# Mutating a minibinder against a DUF7718 protein

The target is a bacterial DUF7718 domain-containing protein.

Target sequence: MPNKFRRHKKRFRLPRDFILPVKQSKLIEETDKLTRHSFPLSDNERITYVYSRNKRNKITEIISVIYDLFIQGEWVTVIYYDSAHGSLHRHETISFEDRRDITTEENVKKKGTRERWLTWAIKDIQKRSSYYKKLFLKRSNTRIDKLN

Starting binder: MSESEEAAEFAEDIEERFDSIAEWYEEYRAAKDAGAPDADELGEDIFDSLELPAVLLSNHRGLREAIRAYLRGEITLEELRERVSELVAQ

Here is the predicted structure of the unmutated complex.
């Protein structure tokens, strides 16, 4: 069946303020396309997601689904999800003072499509961002609440 | 990237996804008509691929109803696209 509705290949560009997580999951094949979007949850909170997709527009890898806080002039990652190693898992930044991340849930999702994992991760952050924020601020042992 | 460039790129990525789903739908129909064992999996893939716009829009019920109508052949892909475009514009 001829594909008369295929669009011309678009040049992909990452926005200038995009920051990839420290850990990258999979080799992105040359023909795979990256999709990146960001949207606010509040004046100082946002979700950013990045995934790869093949020529058939099937999601091949969730690079990251990131929950950020804007603190003292910079965006700081609180948690992120990725699909490295064949499952969806969550990483959490230790604190404002210690920006390393740790894996806190290794097998959040193991079955289903990457599309379902992506939507689940976005929904999880939309529902539980206050919880993740409170834990991060508590671990930070700083007066960040006063500054925000 | 400016907010208007990001919004335009988002809209184009959503449109590309619907174009791809139209191709998948034709494959799904062919597989279902042939009794292929993977037909139901193709249907699940289509539904999962439509969920991303629903998560990013405020009205999941309206989109879910539109997706069901499209998969049943009750509306066209262009009609589904129009409903999604209205939701994205909010």
């Amino acid at each position: 069946m001829p594909n008369k509705f295929r669009r011309h290949k678009k040049r992909f560009r990452l926005p200038r303020d995009f920051i990839l997580p420290v850990k990258q999951s999979k080799l992105i094949e040359e023909t795979d396309k990256l999709t990146r979007h960001s949207f606010p949850l509040s004046d100082n909170e946002r979700i950013t997601y990045v995934y790869s997709r093949n020529k058939r527009n099937k999601i091949t890898e969730i690079i990251s689904v990131i929950y950020d806080l804007f603190i003292q002039g910079e965006w700081v990652t609180v948690i992120y999800y990725d699909s490295a190693h064949g499952s969806l898992h969550r990483h959490e930044t230790i604190s404002f003072e210690d920006r390393r991340d740790i894996t806190t849930e290794e097998n959040v999702k193991k079955k289903g499509t990457r599309e379902r994992w992506l939507t689940w991760a976005i929904k999880d952050i939309q529902k539980r961002s206050s919880y993740y924020k409170k834990l991060f601020l508590k671990r930070s042992n700083t007066r960040i609440d006063k500054l925000n | 990237m400016s907010e208007s460039e990001e919004a335009a790129e988002f809209a184009e990525d959503i449109e590309e996804r619907f174009d791809s789903i139209a191709e998948w739908y034709e494959e799904y129909r062919a597989a279902k008509d042939a009794g292929a064992p993977d037909a139901d999996e193709l249907g699940e893939d289509i539904f999962d691929s439509l969920e991303l716009p629903a998560v990013l829009l405020s009205n999941h019920r309206g989109l879910r109803e539109a997706i069901r109508a499209y998969l049943r052949g009750e509306i066209t892909l262009e009609e589904l696209r129009e409903r999604v475009s209205e939701l994205v514009a909010q």

All structures and mutation effects here are computed predictions, not measurements.

## Helix 1 and the edges of the interface

Candidate 1. Is the binder with R17→F + D19→N + E51→Q predicted to be a weaker or stronger partner for the target?

Prediction: Weaker. In the parent sequence, the best design so far, E51 forms a salt bridge with the target's K123, while R17 and D19 only graze the target. The candidate has no reliable pose, but removing that charge pair may contribute.

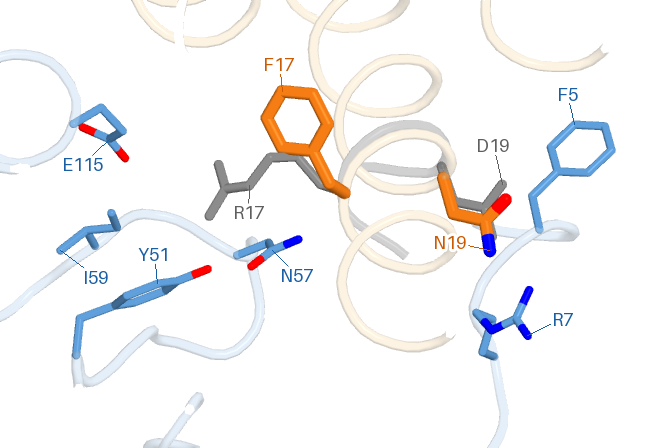
R17→F + D19→N near target F5, Y51, N57 and E115, with old side chains gray, new ones orange and target residues blue. Here and below, any dashes link polar atoms that lie close in one sampled model; a bond that most other predictions lack is treated as absent in the text.

Candidate 2. Gain, loss or no change in modelled binding from W24→N + E27→W?

Prediction: Loss. Binder W24 lies against the target's R56–K58 loop, and E27 pairs with target R56. No dependable pose emerges, plausibly because both an aromatic surface and a complementary charge leave their places.

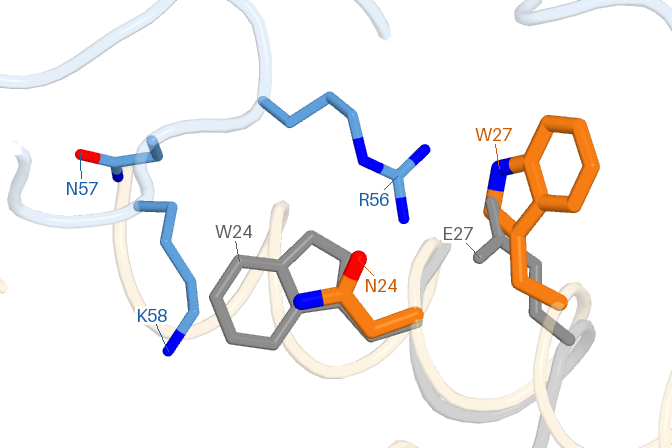
W24→N + E27→W beside target R56, N57 and K58.

Candidate 3. True or false: relative to the parent sequence, N59→A is expected to favor binding.

Prediction: False; binding would be unaffected. This binder loop position goes from no steady contact to brushing target Q126. The shifted pose lets binder R17 hydrogen-bond to target N57, without net benefit, and the mutation is not kept.

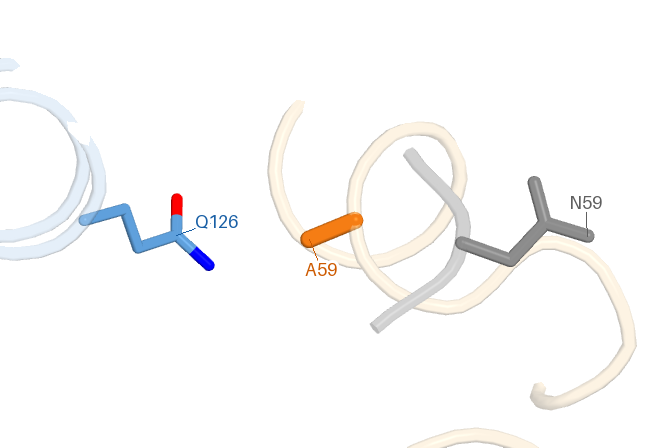
N59→A near target Q126.

Candidate 4. Classify M1→F + R17→M as affinity-enhancing, affinity-reducing or neutral in the model.

Prediction: Affinity-reducing. Binder M1 has no stable contact, whereas R17 sits at the edge of target Y51, N57, I59 and E115. Losing arginine's polar tip is the likelier cause, though the mutations come together and the new pose is uncertain.

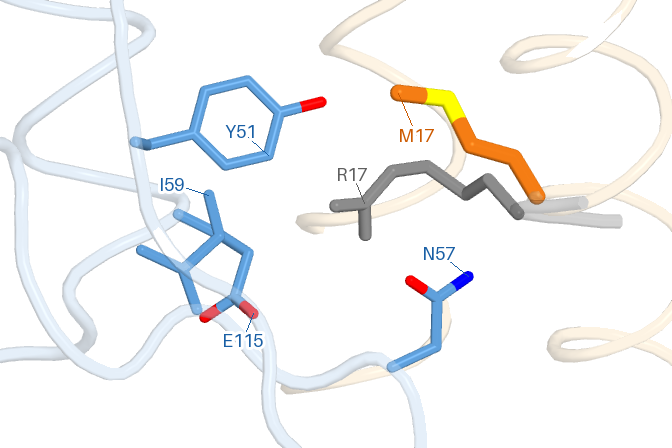
R17→M among target Y51, N57, I59 and E115.

Candidate 5. Does E12→D weaken or strengthen the computed association?

Prediction: It does neither. Binder E12 only just reaches target R7, and the shorter aspartate holds no steady contact, so there seems little to lose. The parent sequence stays unchanged.

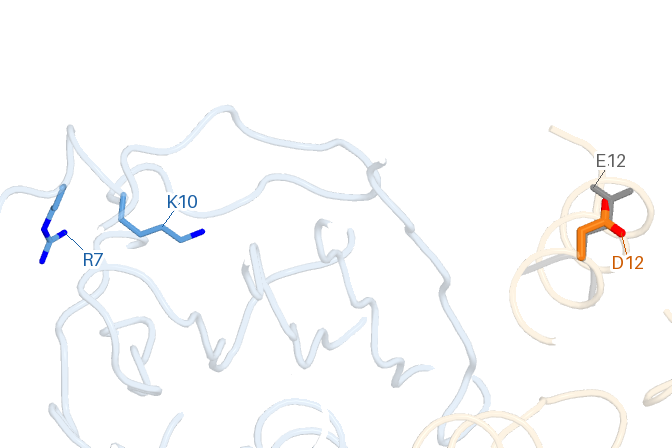
E12→D near target R7 and K10.

Candidate 6. Is F10→Y + R17→V + E27→N expected to make a weaker or stronger partner?

Prediction: Much weaker. The mutations add a hydroxyl to the ring resting on target H37, shorten binder residue 17 and remove the charge paired with target R56. Without a trustworthy pose, their shares of the loss are unclear.

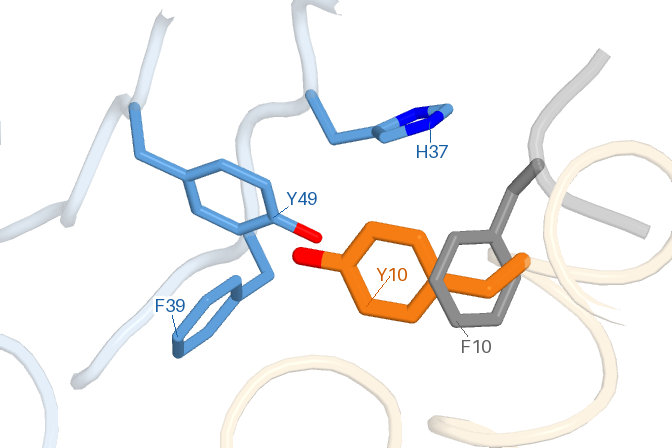
F10→Y beside target H37, F39 and Y49.

Candidate 7. Gain, loss or no change in predicted binding from E16→F + R17→H + L56→I?

Prediction: A large loss. Binder E16 forms salt bridges with target K33 and R53, which phenylalanine cannot do. That may be the main cost, but R17 also changes, as does the leucine against target F39 and Y49, and the candidate cannot be placed reliably.

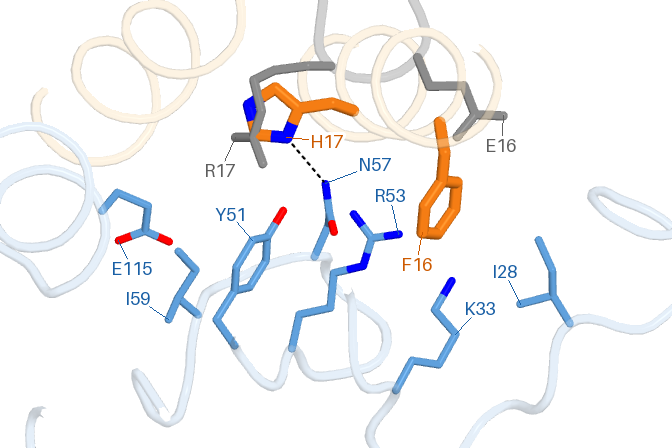
E16→F + R17→H near target K33, Y51, R53 and N57.

## Helix 2 and the polar face of helix 1

Candidate 8. True or false: relative to the parent sequence, P53→I is predicted to favor binding.

Prediction: True, by a wide margin. Neither residue makes steady contact with the target, so the effect appears indirect. Proline lacks the backbone NH needed for helical hydrogen bonding, and replacing it may let helix 2 settle into a better shape.

In the shifted pose, binder L52 meets target E115, while R17 and S58 hydrogen-bond to the target's N57 backbone and Q126, respectively. Some contacts go, including the salt bridge from binder E51 to target K123. P53→I joins the parent sequence.

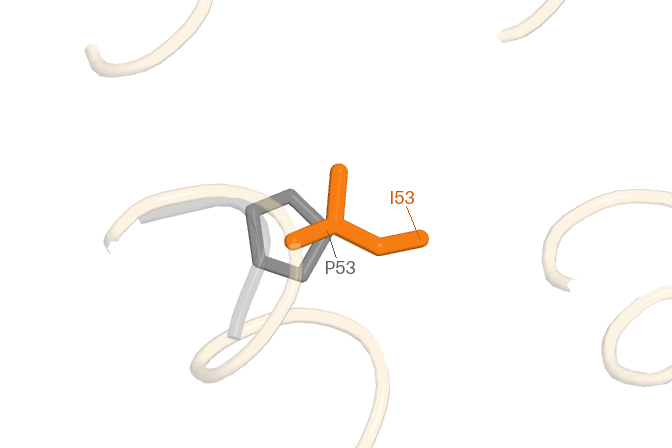
P53→I, with no target residue close enough to draw.

Candidate 9. Classify the expected effect of D13→H + W24→Y + E26→A: affinity-enhancing, affinity-reducing or neutral?

Prediction: Affinity-reducing. Binder residue 13 trades a hydrogen bond to target H37 and a salt bridge with target R53 for packing against T35. Y24 keeps contact with target K58 but not R56, and position 26 stays out of contact. Losing the acid in a basic patch is a plausible cause.

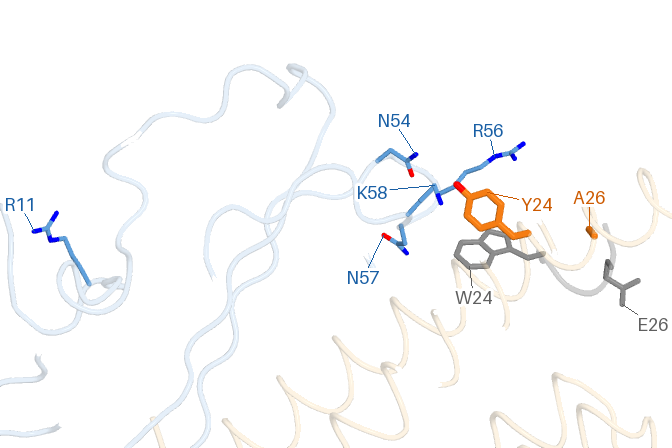
W24→Y + E26→A with target R56, N57 and K58.

Candidate 10. Does E9→D + R17→Y + A36→G weaken or strengthen the modelled association?

Prediction: It weakens it. Binder R17 hydrogen-bonds to target N57, including its backbone, whereas tyrosine merely rests against target R53 and N57. Positions 9 and 36 have little or no contact either way, which points to those lost bonds.

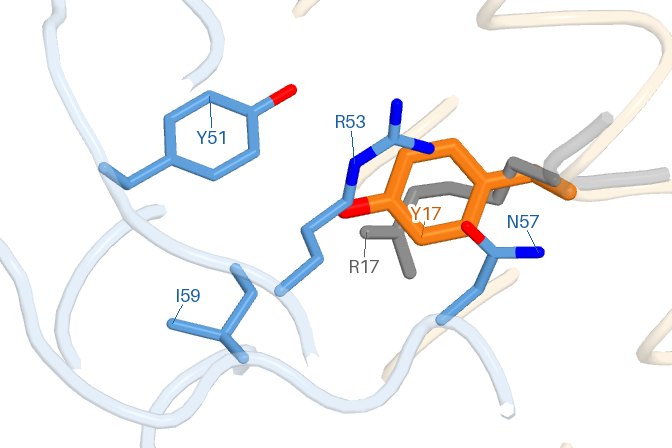
R17→Y among target Y51, R53, N57 and I59.

Candidate 11. Is E6→R + S20→H + S49→K predicted to give a weaker or stronger partner?

Prediction: Far weaker. All three original residues touch the target only lightly, and the candidate has no reliable pose. Histidine might crowd target R56 and N57, and added positive charge may suit this basic surface poorly.

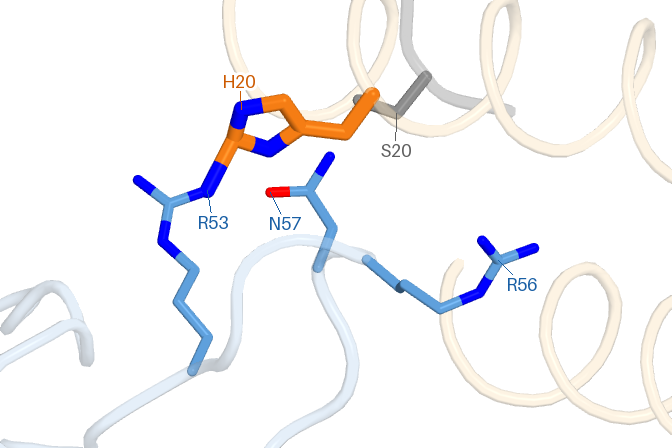
S20→H near target R53, R56 and N57.

Candidate 12. Gain, loss or no change in computed binding from E9→Y + S49→K?

Prediction: A large loss. Both positions actually gain contacts: Y9 lies against target H37, and K49 bonds to the target's E115 and N57 backbone. However, binder R17 loses its bond to that backbone and L52 leaves target E115, suggesting that lysine displaces more useful interactions. Both candidates carrying S49→K fare badly, though neither isolates it.

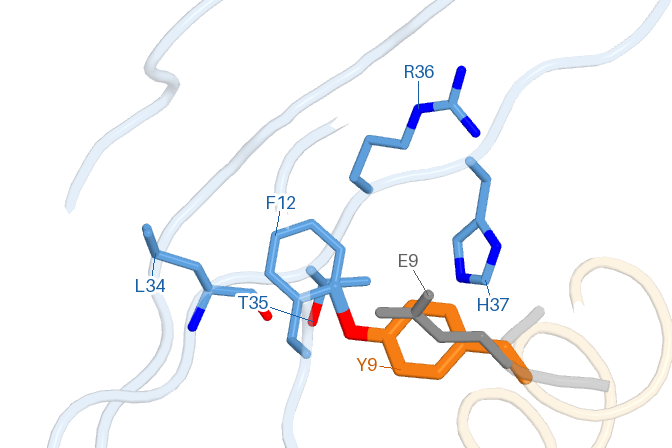
E9→Y beside target T35, R36 and H37.

## Around the target's R56 loop, Y49 and helix

Candidate 13. True or false: relative to the parent sequence, W24→Y + L56→E + R64→E is expected to favor binding.

Prediction: True. Binder E56 keeps leucine's packing against target Y49 and adds a hydrogen bond to it. Y24 preserves tryptophan's contacts with target R56 and K58, and position 64 makes none. The new bond may help, as may extra negative charge near a basic site, but no single mutation can be credited. All three are carried forward.

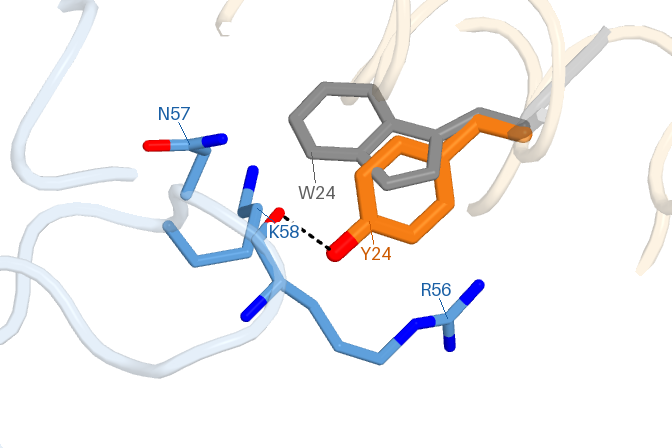
W24→Y against target R56, N57 and K58.

Candidate 14. Classify E16→N + S20→N + V55→L by predicted effect: affinity-enhancing, affinity-reducing or neutral?

Prediction: Strongly affinity-reducing. In the parent sequence, E16 pairs with target K33 and R53, S20 hydrogen-bonds to target N57, and V55 nestles among target T119, I122 and K123. No convincing pose remains, perhaps because a charge disappears while two close-fitting side chains grow.

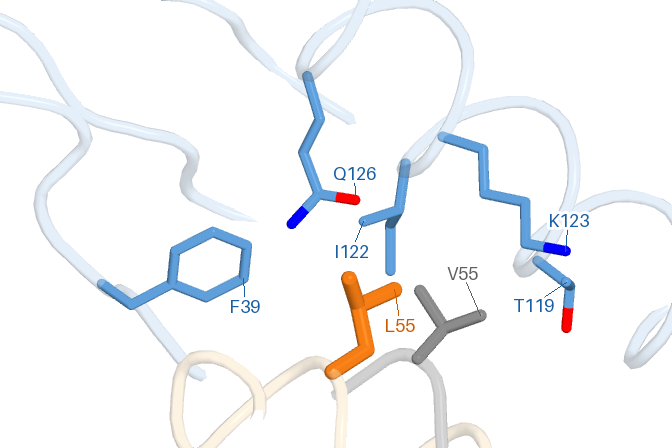
V55→L near target T119, I122 and K123.

Candidate 15. Does R17→Q + Y24→N weaken or strengthen the predicted association?

Prediction: It weakens it greatly. Q17 still touches target N57 and hydrogen-bonds to target Y51, and N24 hydrogen-bonds to target R56. Yet the ring's packing against target R56 and K58 is gone, and binder L52 loses target E115 and T119. The new bonds apparently cannot replace that packing.

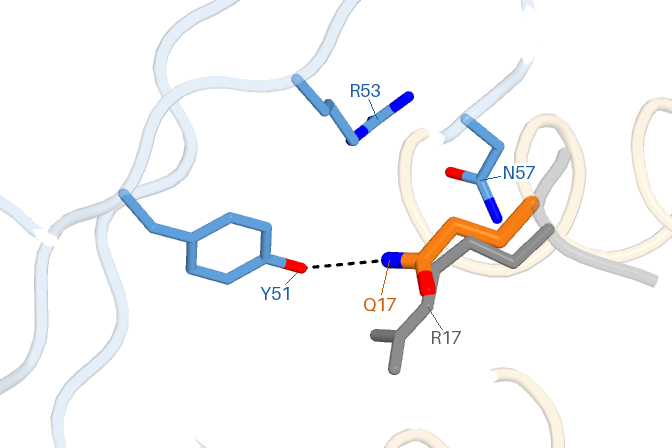
R17→Q beside target Y51, R53 and N57.

Candidate 16. Is the E51→Q + E56→K binder modelled as a weaker or stronger partner?

Prediction: Apparently neither. Q51 gives up the salt bridge with target K123. K56 still lies along target Y49, but now contacts and hydrogen-bonds to target Y51, which may offset losses elsewhere. Negative charge thus seems dispensable at these binder positions. The parent sequence is retained.

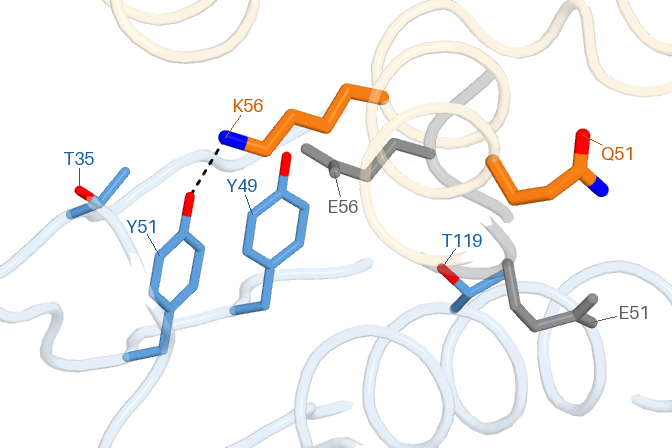
E51→Q + E56→K with target T35, Y49, Y51 and T119.

Candidate 17. Gain, loss or no change in expected binding from F18→Y + S58→G?

Prediction: Gain. Binder position 18 has no steady target contact before or after, and glycine gives up serine's faint touch on target Q126, so these contacts do not explain the result. The pose shifts, possibly through altered loop geometry or packing within the binder. Both mutations enter the parent sequence.

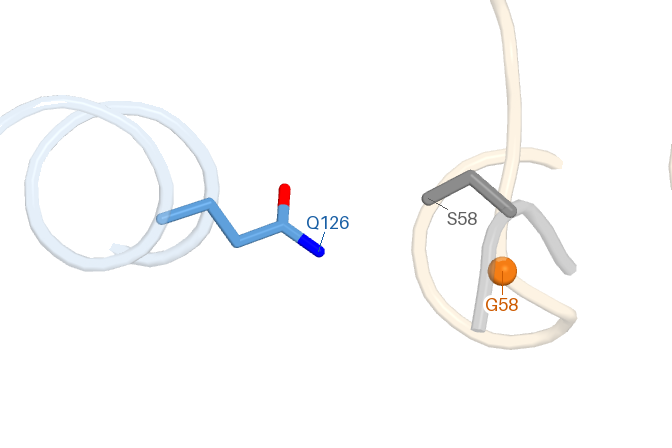
S58→G near target Q126.

Candidate 18. True or false: relative to the parent sequence, F10→Y + E16→Y is predicted to favor binding.

Prediction: False; it would disfavor binding. Y10 rests on target H37 as phenylalanine does, but Y16 only packs against target N57, giving up the salt bridges with target K33 and R53. Binder R17 now sits close to the like-charged target R53, suggesting that E16 also helps balance those neighboring positive charges.

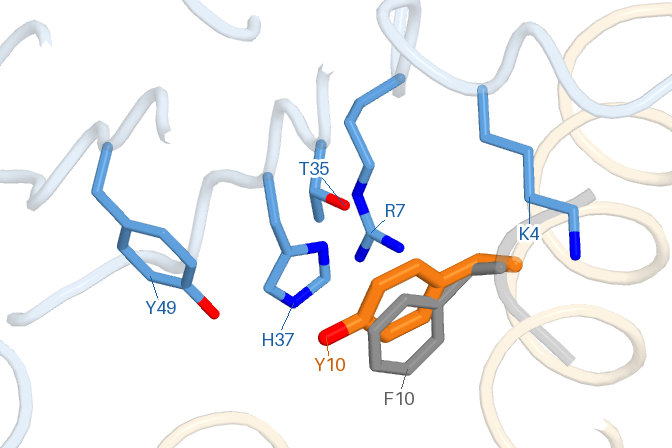
F10→Y near target T35, H37 and Y49.

## The whole interface

The best design is candidate 17, which carries F18→Y + W24→Y + P53→I + L56→E + S58→G + R64→E and is predicted to be a far better partner than the starting binder.

Final sequence: MSESEEAAEFAEDIEERYDSIAEYYEEYRAAKDAGAPDADELGEDIFDSLELIAVELGNHRGLEEAIRAYLRGEITLEELRERVSELVAQ

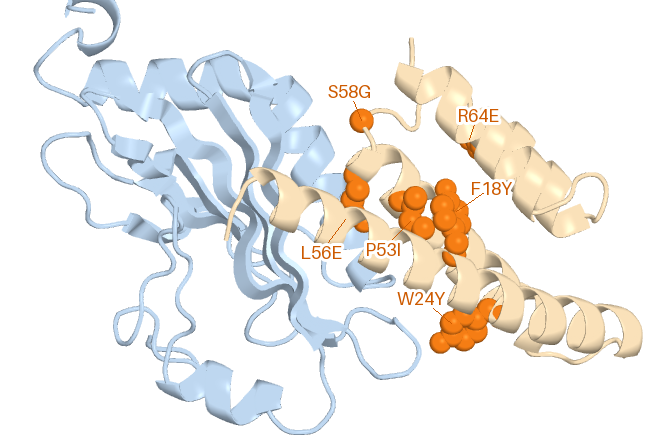
The final complex, with the target pale blue, the binder pale orange and side chains that differ from the start as orange spheres.

The predictions favor a binder that meets this target's basic residues with acids. Binder D13 and E16 pair with target K33 and R53, E27 with target R56, and E44 and D48 with target R116. Every candidate removing the acid at 13, 16 or 27 fares worse, although always alongside other mutations.

Around the target's N57, they favor arginine at binder position 17, a small hydrogen-bonding serine at 20, and an aromatic ring at 24, where tryptophan and tyrosine can both cover target R56 and K58. Nonpolar packing comes from binder F10 against target H37, and from L52 and V55 along the target helix between E115 and K123. At binder position 56, a long side chain with a polar tip appears to suit target Y49 and Y51, with either charge tolerated.

The clearest single predicted gain comes from replacing the proline inside helix 2 with isoleucine, which itself makes no steady target contact. The predictions argue against combinations that strip those key acids from helix 1, replace R17, enlarge residue 20, remove the ring at 24 or put lysine at 49, even when the new side chains make contacts of their own.